# Reading the interface between a minibinder and an OmpA family protein

The target is an OmpA family protein from Sphingomonas, possibly a single domain of it. Its site spans several helical segments, a short stretch of strand and the neighbouring loops.

Target sequence: MTTGRSLKTLTLGCALAAIAGCQTSPPPPVVVPASFTPLGTTAPYLLGDVIGGQKARAAKMRAAKIRPLTPYEVPAYMADLGAELRRQTAGIGLDVLNVGGSIVIRIPATFTFDPGSAAVKATTDATLLEIARTVKTRNRTFVDVIAHTDTSGSPQTNAALSEKRAAAVATYLAGHGVTKARIASRGLGEAAPLYNPEADETQKAANRRIEIRLVPYRTF

The binder has 64 residues, arranged as an opening loop and two helices joined by a short turn.

Starting binder: QDDEFDDEGGFSDKELQEIIQEFQQNLQQEKQFFKRYGYSDEQQEKYLKKDLKEFQEFLKEMRQ

Co-folded model of the target and the binder:
């Protein structure tokens, strides 16, 4: 797939080969930072749209007796889910985004965790509980929990922290009624930033996030 | 036994092979990710072994 180049290229450094392409003597003019796609489109799991691959994840849903959406059902189903999530998170300032027919709930890491910690803060519990309740009742999506860091610290530490954070939120959702077969989690450390390079603390804070991705479970 | 899977929402041998092939491809991507981001051999083994075990248990359930 064409975006397969982007993950390797992006991790070797900003703009190394992604912008001007493969020429060692390209015109110096253009690094196009906006070519970094917005939400979650650069992650390794993009080859299958869901963590672990579409076929394996769909098989788990089928084994759990969850009925897929037909392609014609998907738009209305996802619109209803998104509207309910926006109602449940109104006034808290969380982003509930539509990305390519999926919903992404974007939660700042500091909302959920103390620095360096993977323990879900008590002050976040009510918000995560409302998300879990809404996601539980609309059970015809995959639920991918993905955690990200900024570029501070080592990649190895960032990978380990983000993996634990994603798992903690996934465990929370499962413990509050979201069927485990729907849930997968992964830490991506600094590999899939929203901003790269990070220009200031605001952009670093935006990169430090948890994304709960709701991907329609559908027939093809 | 295969008839039961096919008739009652089970998975055909072809579907299972496609799922296995996809899993194998995803494992290779995972290995490349671990190498790129400097996971220790012990971390890699732990994560890959967990993924493999969970997938094998899943396949066992699907064949029943």
């Amino acid at each position: 797939m064409t975006t397969g180049r982007s993950l390797k290229t992006l991790t070797l450094g900003c703009a190394l080969a992604a912008i001007a392409g493969c020429q060692t003597s390209p015109p110096p003019p253009v690094v196009v930072p906006a070519s970094f796609t917005p939400l979650g489109t650069t992650a390794p799991y993009l080859l299958g749209d869901v963590i672990g691959g579409q076929k394996a994840r769909a098989a788990k849903m089928r084994a759990a007796k969850i009925r897929p959406l037909t392609p014609y059902e998907v738009p209305a189903y996802m619109a209803d889910l998104g509207a309910e999530l926006r109602r449940q998170t109104a006034g808290i300032g969380l982003d509930v985004l539509n990305v390519g027919g999926s919903i992404v709930i974007r939660i700042p890491a500091t909302f959920t965790f103390d620095p360096g910690s993977a323990a879900v803060k008590a002050t976040t519990d009510a918000t995560l509980l409302e998300i879990a309740r809404t996601v539980k009742t609309r059970n015809r999506t995959f639920v991918d929990v993905i955690a990200h860091t900024d570029t501070s610290g080592s990649p190895q530490t960032n990978a380990a922290l983000s993996e634990k954070r994603a798992a903690a939120v996934a465990t929370y959702l499962a413990g509050h009624g979201v069927t485990k077969a729907r849930i997968a989690s992964r830490g991506l450390g600094e590999a899939a930033p929203l901003y790269n390079p990070e220009a200031d603390e605001t952009q670093k804070a935006a990169n430090r996030r948890i994304e709960i991705r709701l991907v329609p479970y559908r027939t093809f | 036994q295969d008839d039961e899977f096919d008739d009652e929402g089970g998975f055909s041998d072809k579907e299972l092979q496609e799922i296995i092939q996809e899993f194998q491809q995803n494992l290779q991507q995972e290995k490349q990710f671990f190498k790129r981001y400097g996971y220790s051999d012990e971390q890699q083994e732990k994560y890959l072994k967990k993924d493999l075990k969970e997938f094998q248990e899943f396949l066992k359930e699907m064949r029943q």

Every structure and outcome here is computed, and nothing has been measured in a laboratory. Each design puts one mutation into the parent sequence, meaning the best binder so far, and only an improvement is carried forward.

## The helices and the opening loop

Q: Binder Gln43, in the second helix, only grazes target Ala160. What does shortening it with Q43N do?

A: The design is predicted to bind more weakly. It cannot be placed reliably on the target, and so faint an original contact does not explain the loss.

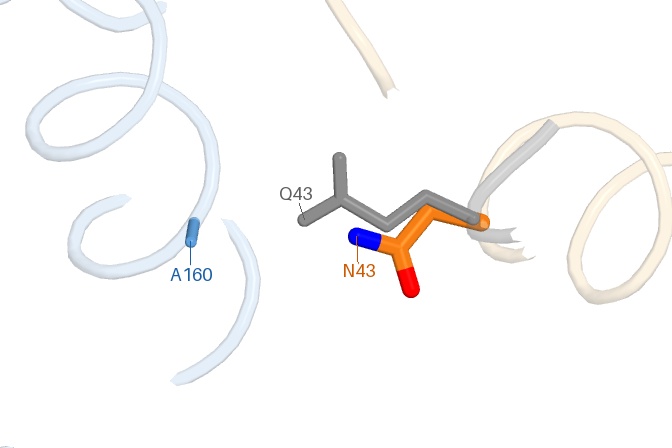
Q43N is overlaid on the parent's pose, with the old side chain in gray, the new one in orange and target Ala160 in blue. The close-ups each come from a single predicted structure, whose polar contacts are dashed; the discussion ignores those that don't recur across predictions.

Q: Binder Ile19, in the first helix, rests against target Lys55 and Ala56. How does I19G fare?

A: Predicted binding is weaker, and the binder's placement is uncertain. Glycine has no side chain to bury and tends to loosen helices, either of which could be responsible.

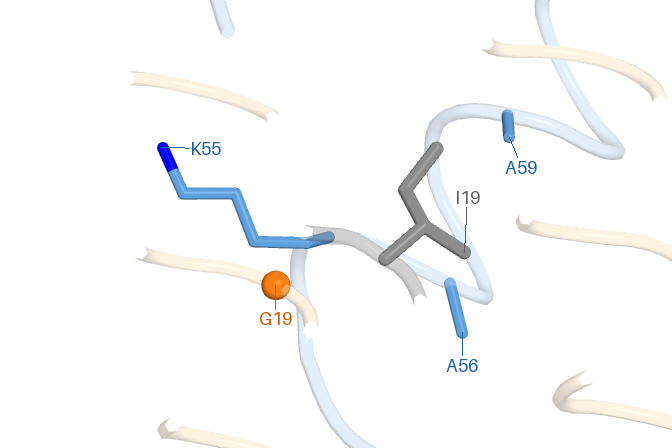
I19G is shown with target Lys55, Ala56 and Ala59.

Q: In the binder's opening loop, Phe11 lies against target Ala59 and Arg62. What follows from F11D?

A: This design is expected to bind more weakly, and no dependable arrangement emerges. Aspartate could in principle pair with the arginine, but it probably cannot replace a ring that covers nonpolar surface.

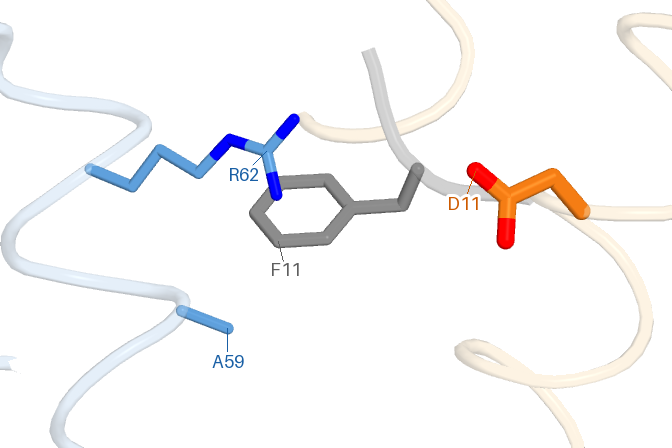
F11D is overlaid on the parent's pose beside target Ala59 and Arg62.

Q: Binder Gly10 makes a backbone hydrogen bond to target Arg62. What happens when G10K gives it a side chain?

A: Predicted binding is about the same. The bond survives, plausibly because it needs no particular side chain. The binder shifts, bringing its Phe5 against target Arg67, its Glu22 against target Gln54 and its Tyr39 into a hydrogen bond with the backbone of target Leu188, all without net benefit.

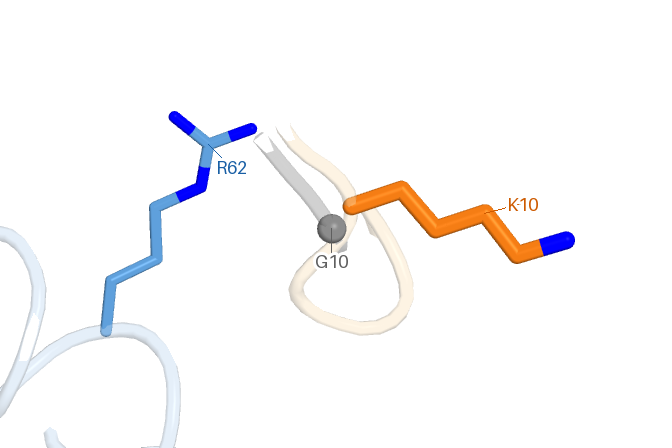
G10K appears beside target Arg62, with the parent overlaid on the new pose.

Q: Back at binder Gln43, which skims target Ala160, what does the aromatic ring of Q43F bring?

A: The design is predicted to bind about as tightly as the parent sequence. Its placement is uncertain, so contacts cannot tell us why phenylalanine is tolerated where asparagine is not.

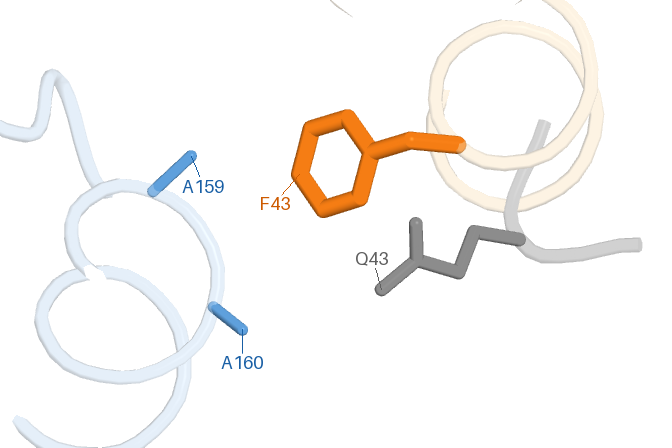
Q43F is shown with target Ala159 and Ala160.

Q: Binder Lys50, in the second helix, has no lasting contact with the target. Does K50R, which keeps the positive charge, make a difference?

A: Yes, the design is predicted to bind far more tightly, and it becomes the parent sequence. Arg50 forms a salt bridge with target Glu163, while binder Met62 gains contact with target Ala63. Arginine's longer reach and broad charged tip probably make the bridge possible, apparently outweighing the like charge of nearby target Arg186.

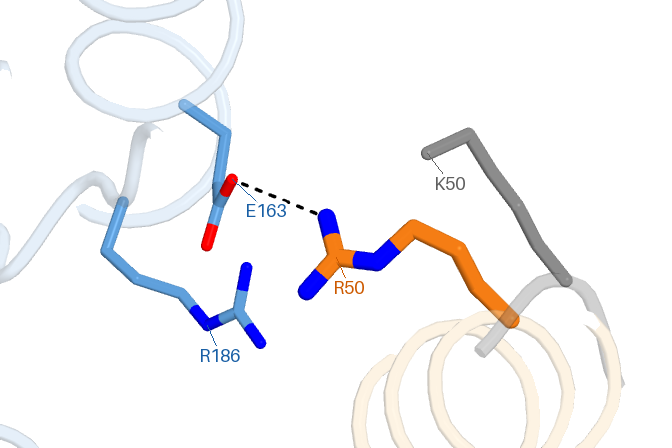
K50R is shown with target Glu163 and Arg186.

Q: With Arg50 in place, binder Gln43 leans on target Gln156 and hydrogen bonds to its backbone. What does Q43N do in this setting?

A: Much weaker binding is predicted, with no trustworthy placement. Asparagine carries the same amide on a chain one carbon shorter, so it may fall short of the target backbone.

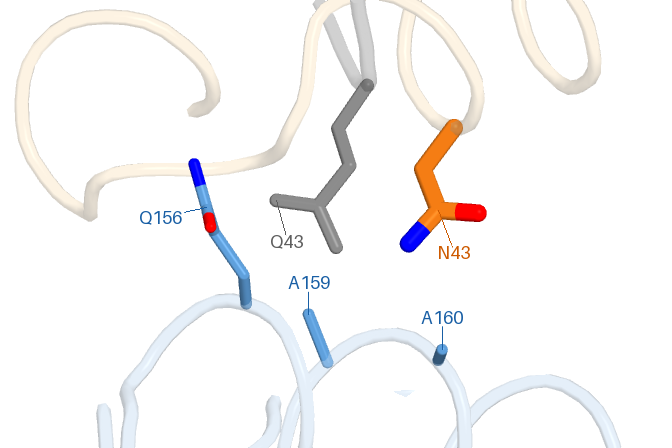
Q43N is shown with target Gln156, Ala159 and Ala160.

Q: Binder Glu15, in the first helix, forms a salt bridge with target Arg62. What comes of reversing its charge with E15R?

A: The design is predicted to bind far more weakly and finds no convincing position. The likely cause is that attraction becomes repulsion beside a positive patch of the target.

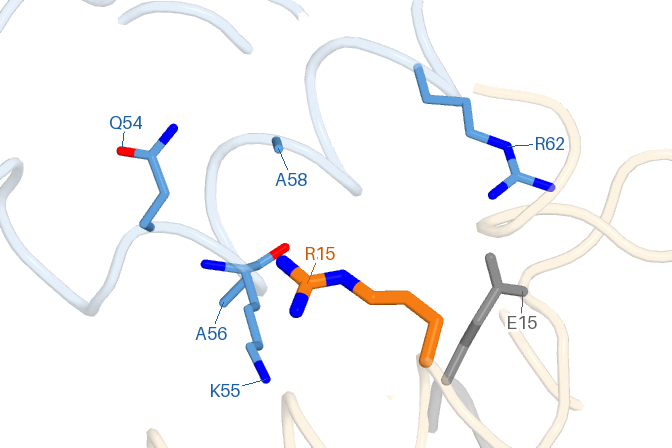
E15R is overlaid on the parent's pose near target Gln54, Lys55, Ala56, Ala58 and Arg62.

Q: Near the start of the binder, Asp3 brushes target Arg67. How does D3F compare?

A: Predicted binding is essentially unchanged. Phe3 finds no stable partner, though binder Gln29 now meets target Pro44. This end of the loop probably contributes little.

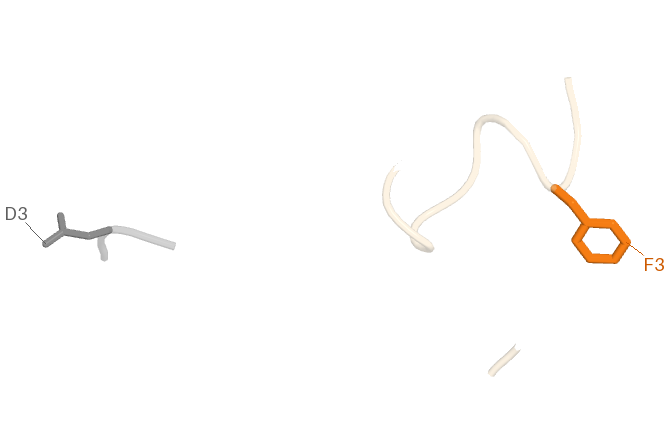
D3F is shown with the parent overlaid on the new pose and no target residue near enough to draw.

## Around the turn between the helices

Q: Binder Tyr39 sits in the turn, against target Ala159. What does the smaller ring of Y39H do?

A: The design is expected to bind more weakly. The binder moves, and His39 only skims target Pro155 and Leu188. Binder Glu30 gains a hydrogen bond to target Tyr45, but binder Gln43 loses its hold on target Gln156, suggesting that tyrosine helps seat this region.

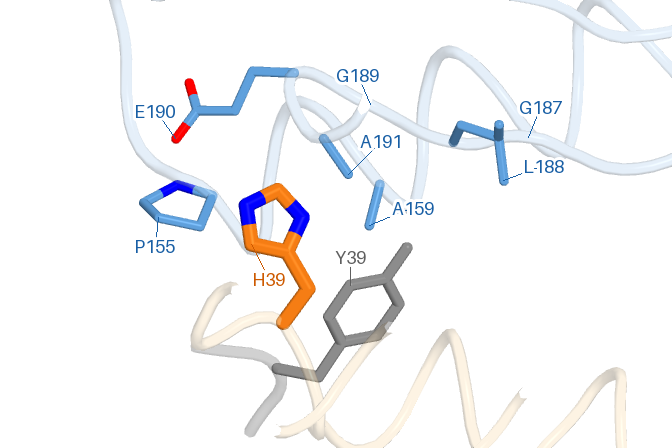
Y39H is shown with target Pro155, Ala159 and the stretch from Gly187 to Ala191.

Q: Binder Tyr37, at the end of the first helix, covers target Ala191. What is the effect of Y37I?

A: Predicted binding falls sharply. Ile37 still touches the alanine, but the binder shifts. A short, branched side chain may not reproduce the fit of a flat ring, although the contacts alone do not explain so large a loss.

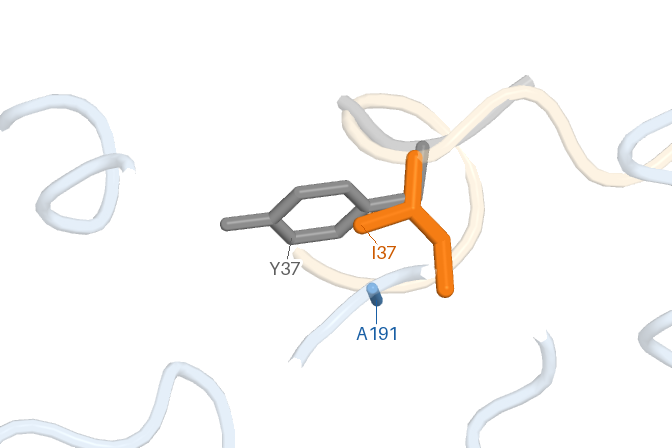
Y37I appears beside target Ala191, with the parent overlaid on the new pose.

Q: Binder Gln43 touches target Gln156 and bonds to its backbone. How does Q43E, with nearly the same shape, perform?

A: It is predicted to bind far more weakly. Glu43 keeps the contact but loses the hydrogen bond, probably because glutamate lacks the amide hydrogens that glutamine can offer a backbone carbonyl. The earlier tolerance of phenylalanine belongs to a parent sequence without this bond.

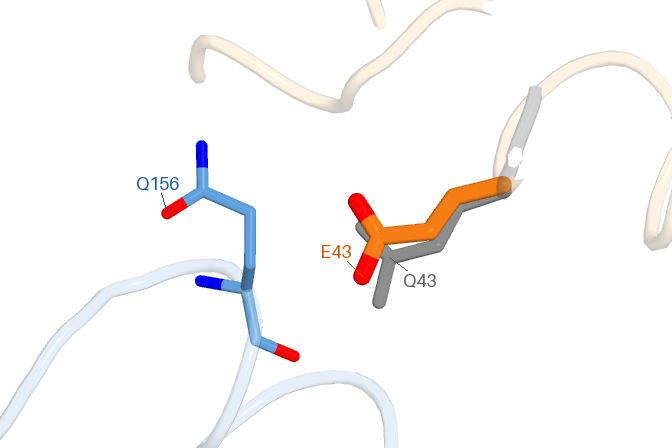
Q43E appears beside target Gln156, with the parent overlaid on the new pose.

## Along the helical faces

Q: Binder Phe58, late in the second helix, presses against target Ala59 and Lys60. What happens with F58L?

A: The design is predicted to bind more tightly, so F58L joins K50R in the parent sequence. Leu58 keeps those partners and also reaches target Ala56. Binder Glu18, Gln29 and Phe33 gain packing against target Lys55, Pro44 and Ala43, respectively, while binder Met62 leaves target Ala63. The smaller side chain may let the binder settle better on this alanine-rich helix.

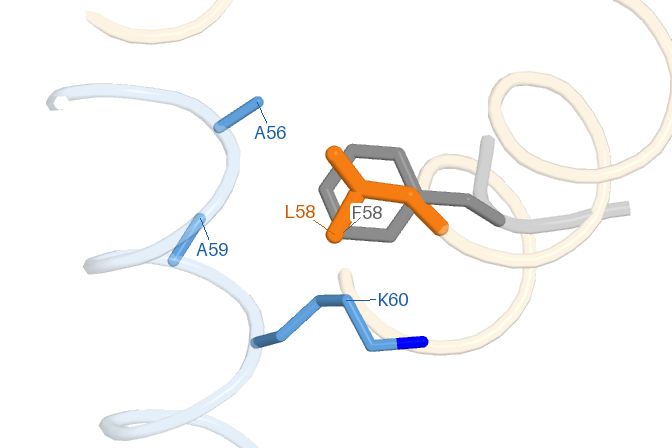
F58L is shown with target Ala56, Ala59 and Lys60.

Q: Binder Tyr47, in the second helix, lies against target Glu163. Where does Y47Q lead?

A: It leads to much weaker predicted binding. Gln47 hardly reaches the glutamate, and binder Met62 loses contact with target Ala59. The broad ring probably supports the helix in a way that flexible glutamine cannot.

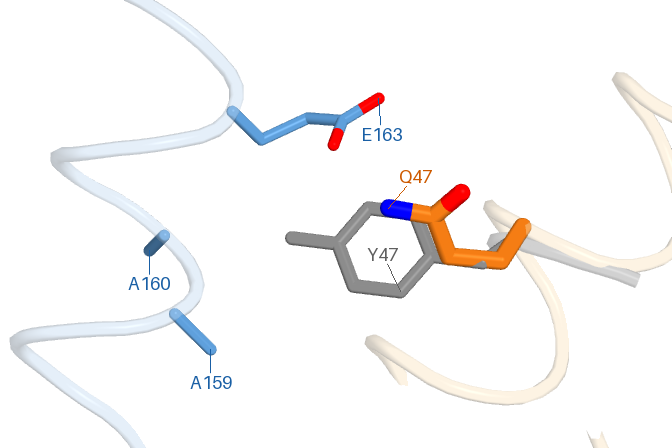
Y47Q is shown with target Ala159, Ala160 and Glu163.

Q: Binder Phe34, in the first helix, makes no persistent contact with the target. Does F34L matter?

A: It does, as the design is predicted to bind more weakly. Leu34 also lacks a target partner, and binder Glu30 no longer rests on target Tyr45. Phenylalanine may act indirectly by bracing the binder's own fold.

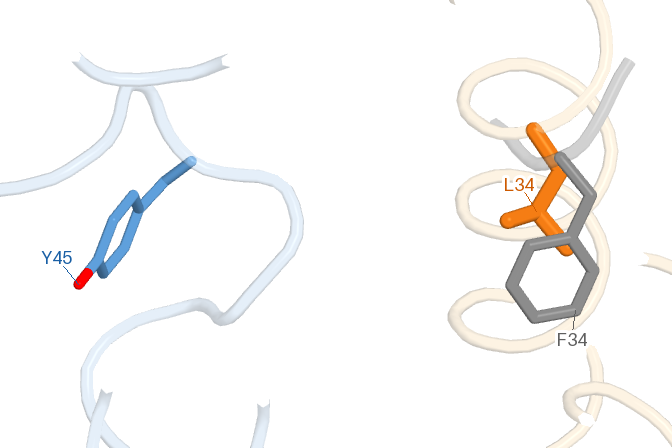
F34L is shown with target Tyr45.

Q: Binder Glu22 nestles against target Gly53 and Lys55 and hydrogen bonds to the backbone of target Gln54, Lys55 and Ala56. What does the shorter acid in E22D do?

A: Far weaker binding is predicted. Asp22 keeps these contacts except the bond to Gln54. Elsewhere, binder Asn26 trades its hydrogen bond to target Gly52 for simple contact, and binder Glu18 and Phe33 lose some packing. New contacts from binder Ile19 to target Ala59 and binder Tyr39 to the backbone of target Gly187 do not compensate. Glutamate's length probably lets it cap the exposed amides at the start of this target helix without displacing the binder.

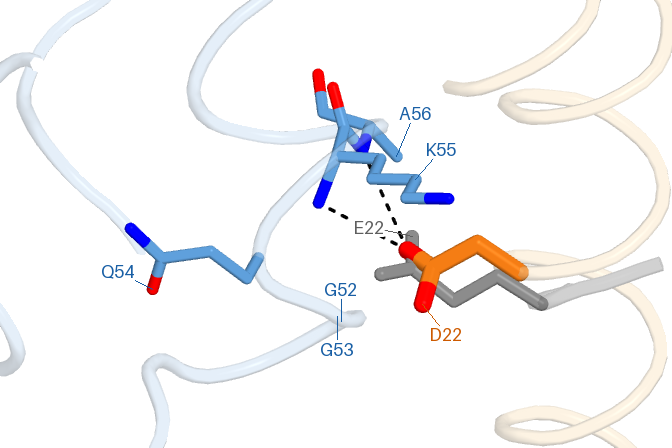
E22D is shown with the target stretch from Gly52 to Ala56.

## The binder's loops

Q: Binder Tyr39 still rests on target Ala159. What happens when Y39F removes only its hydroxyl?

A: The design is predicted to bind far more weakly. Phe39 has no consistent partner, binder Phe33 and Tyr37 lose target Ala43 and Ala191, respectively, and binder Gln43 loses its bond to target Gln156. Together with Y39H, this suggests that the whole tyrosine is needed, although the parent sequence shows no hydrogen bond from its hydroxyl to the target.

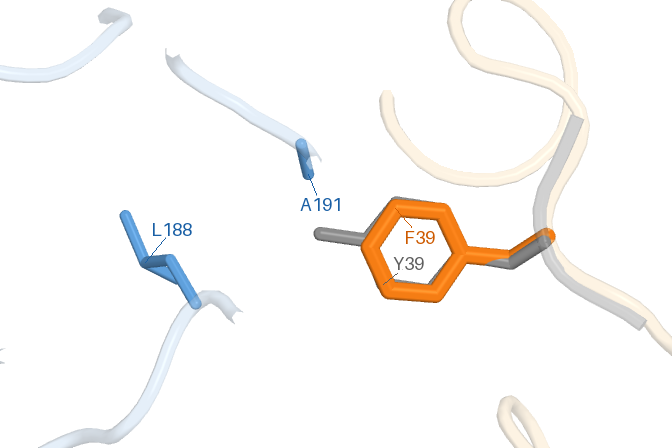
Y39F appears near target Leu188 and Ala191, with the parent overlaid on the new pose.

Q: Binder Asp6, in the opening loop, makes glancing contact with target Arg62. What does removing its charge with D6N do?

A: Predicted binding stays about level. Asn6 has no regular contact with the target, and the original one was probably too slight to matter.

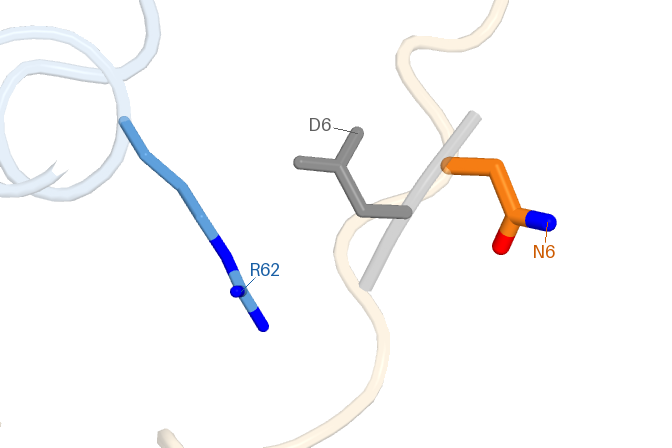
D6N is shown with target Arg62.

## The whole interface

The best design is K50R+F58L. It is predicted to bind far more tightly than the starting binder, and its interface is modelled with confidence.

Final binder: QDDEFDDEGGFSDKELQEIIQEFQQNLQQEKQFFKRYGYSDEQQEKYLKRDLKEFQELLKEMRQ

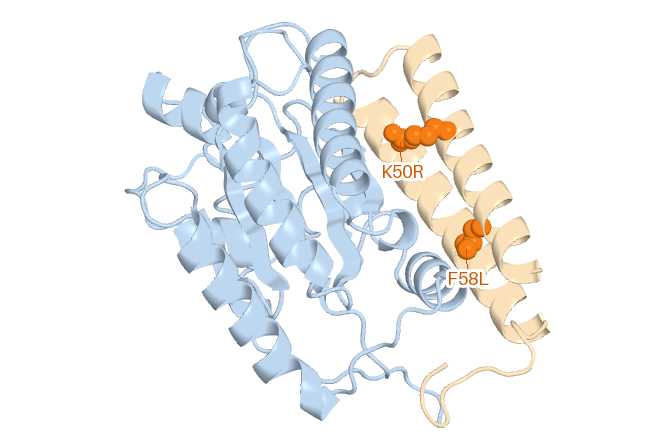
The final complex shows the target in pale blue and the binder in pale orange, with the side chains changed by K50R+F58L as orange spheres.

Along the target helix bearing Lys55 and Arg62, the predictions favor acidic side chains beside nonpolar ones. Binder Glu15 and Glu18 pair with the positive charges, and binder Glu22 reaches the backbone at the helix's start. Binder Phe11, Ile19 and Leu58 cover the surface around target Ala56 and Ala59, with leucine preferred to phenylalanine at position 58.

Across the site, they favor arginine at binder position 50 to pair with target Glu163. In the final model, binder Asp51 and Glu54 form salt bridges with neighbouring target Arg186, though neither is tested by mutation. The predictions also favor tyrosines at binder positions 37, 39 and 47, phenylalanine at 34, and glutamine at 43 to bond with the backbone of target Gln156.

Binder positions 3, 6 and 10 tolerate the mutations tried. What the predictions disfavor is a positive charge at 15, an acid at 11 or 43, glycine at 19, a shortened side chain at 22 or 43, and trading away those tyrosines, even for a residue as similar as phenylalanine at 39.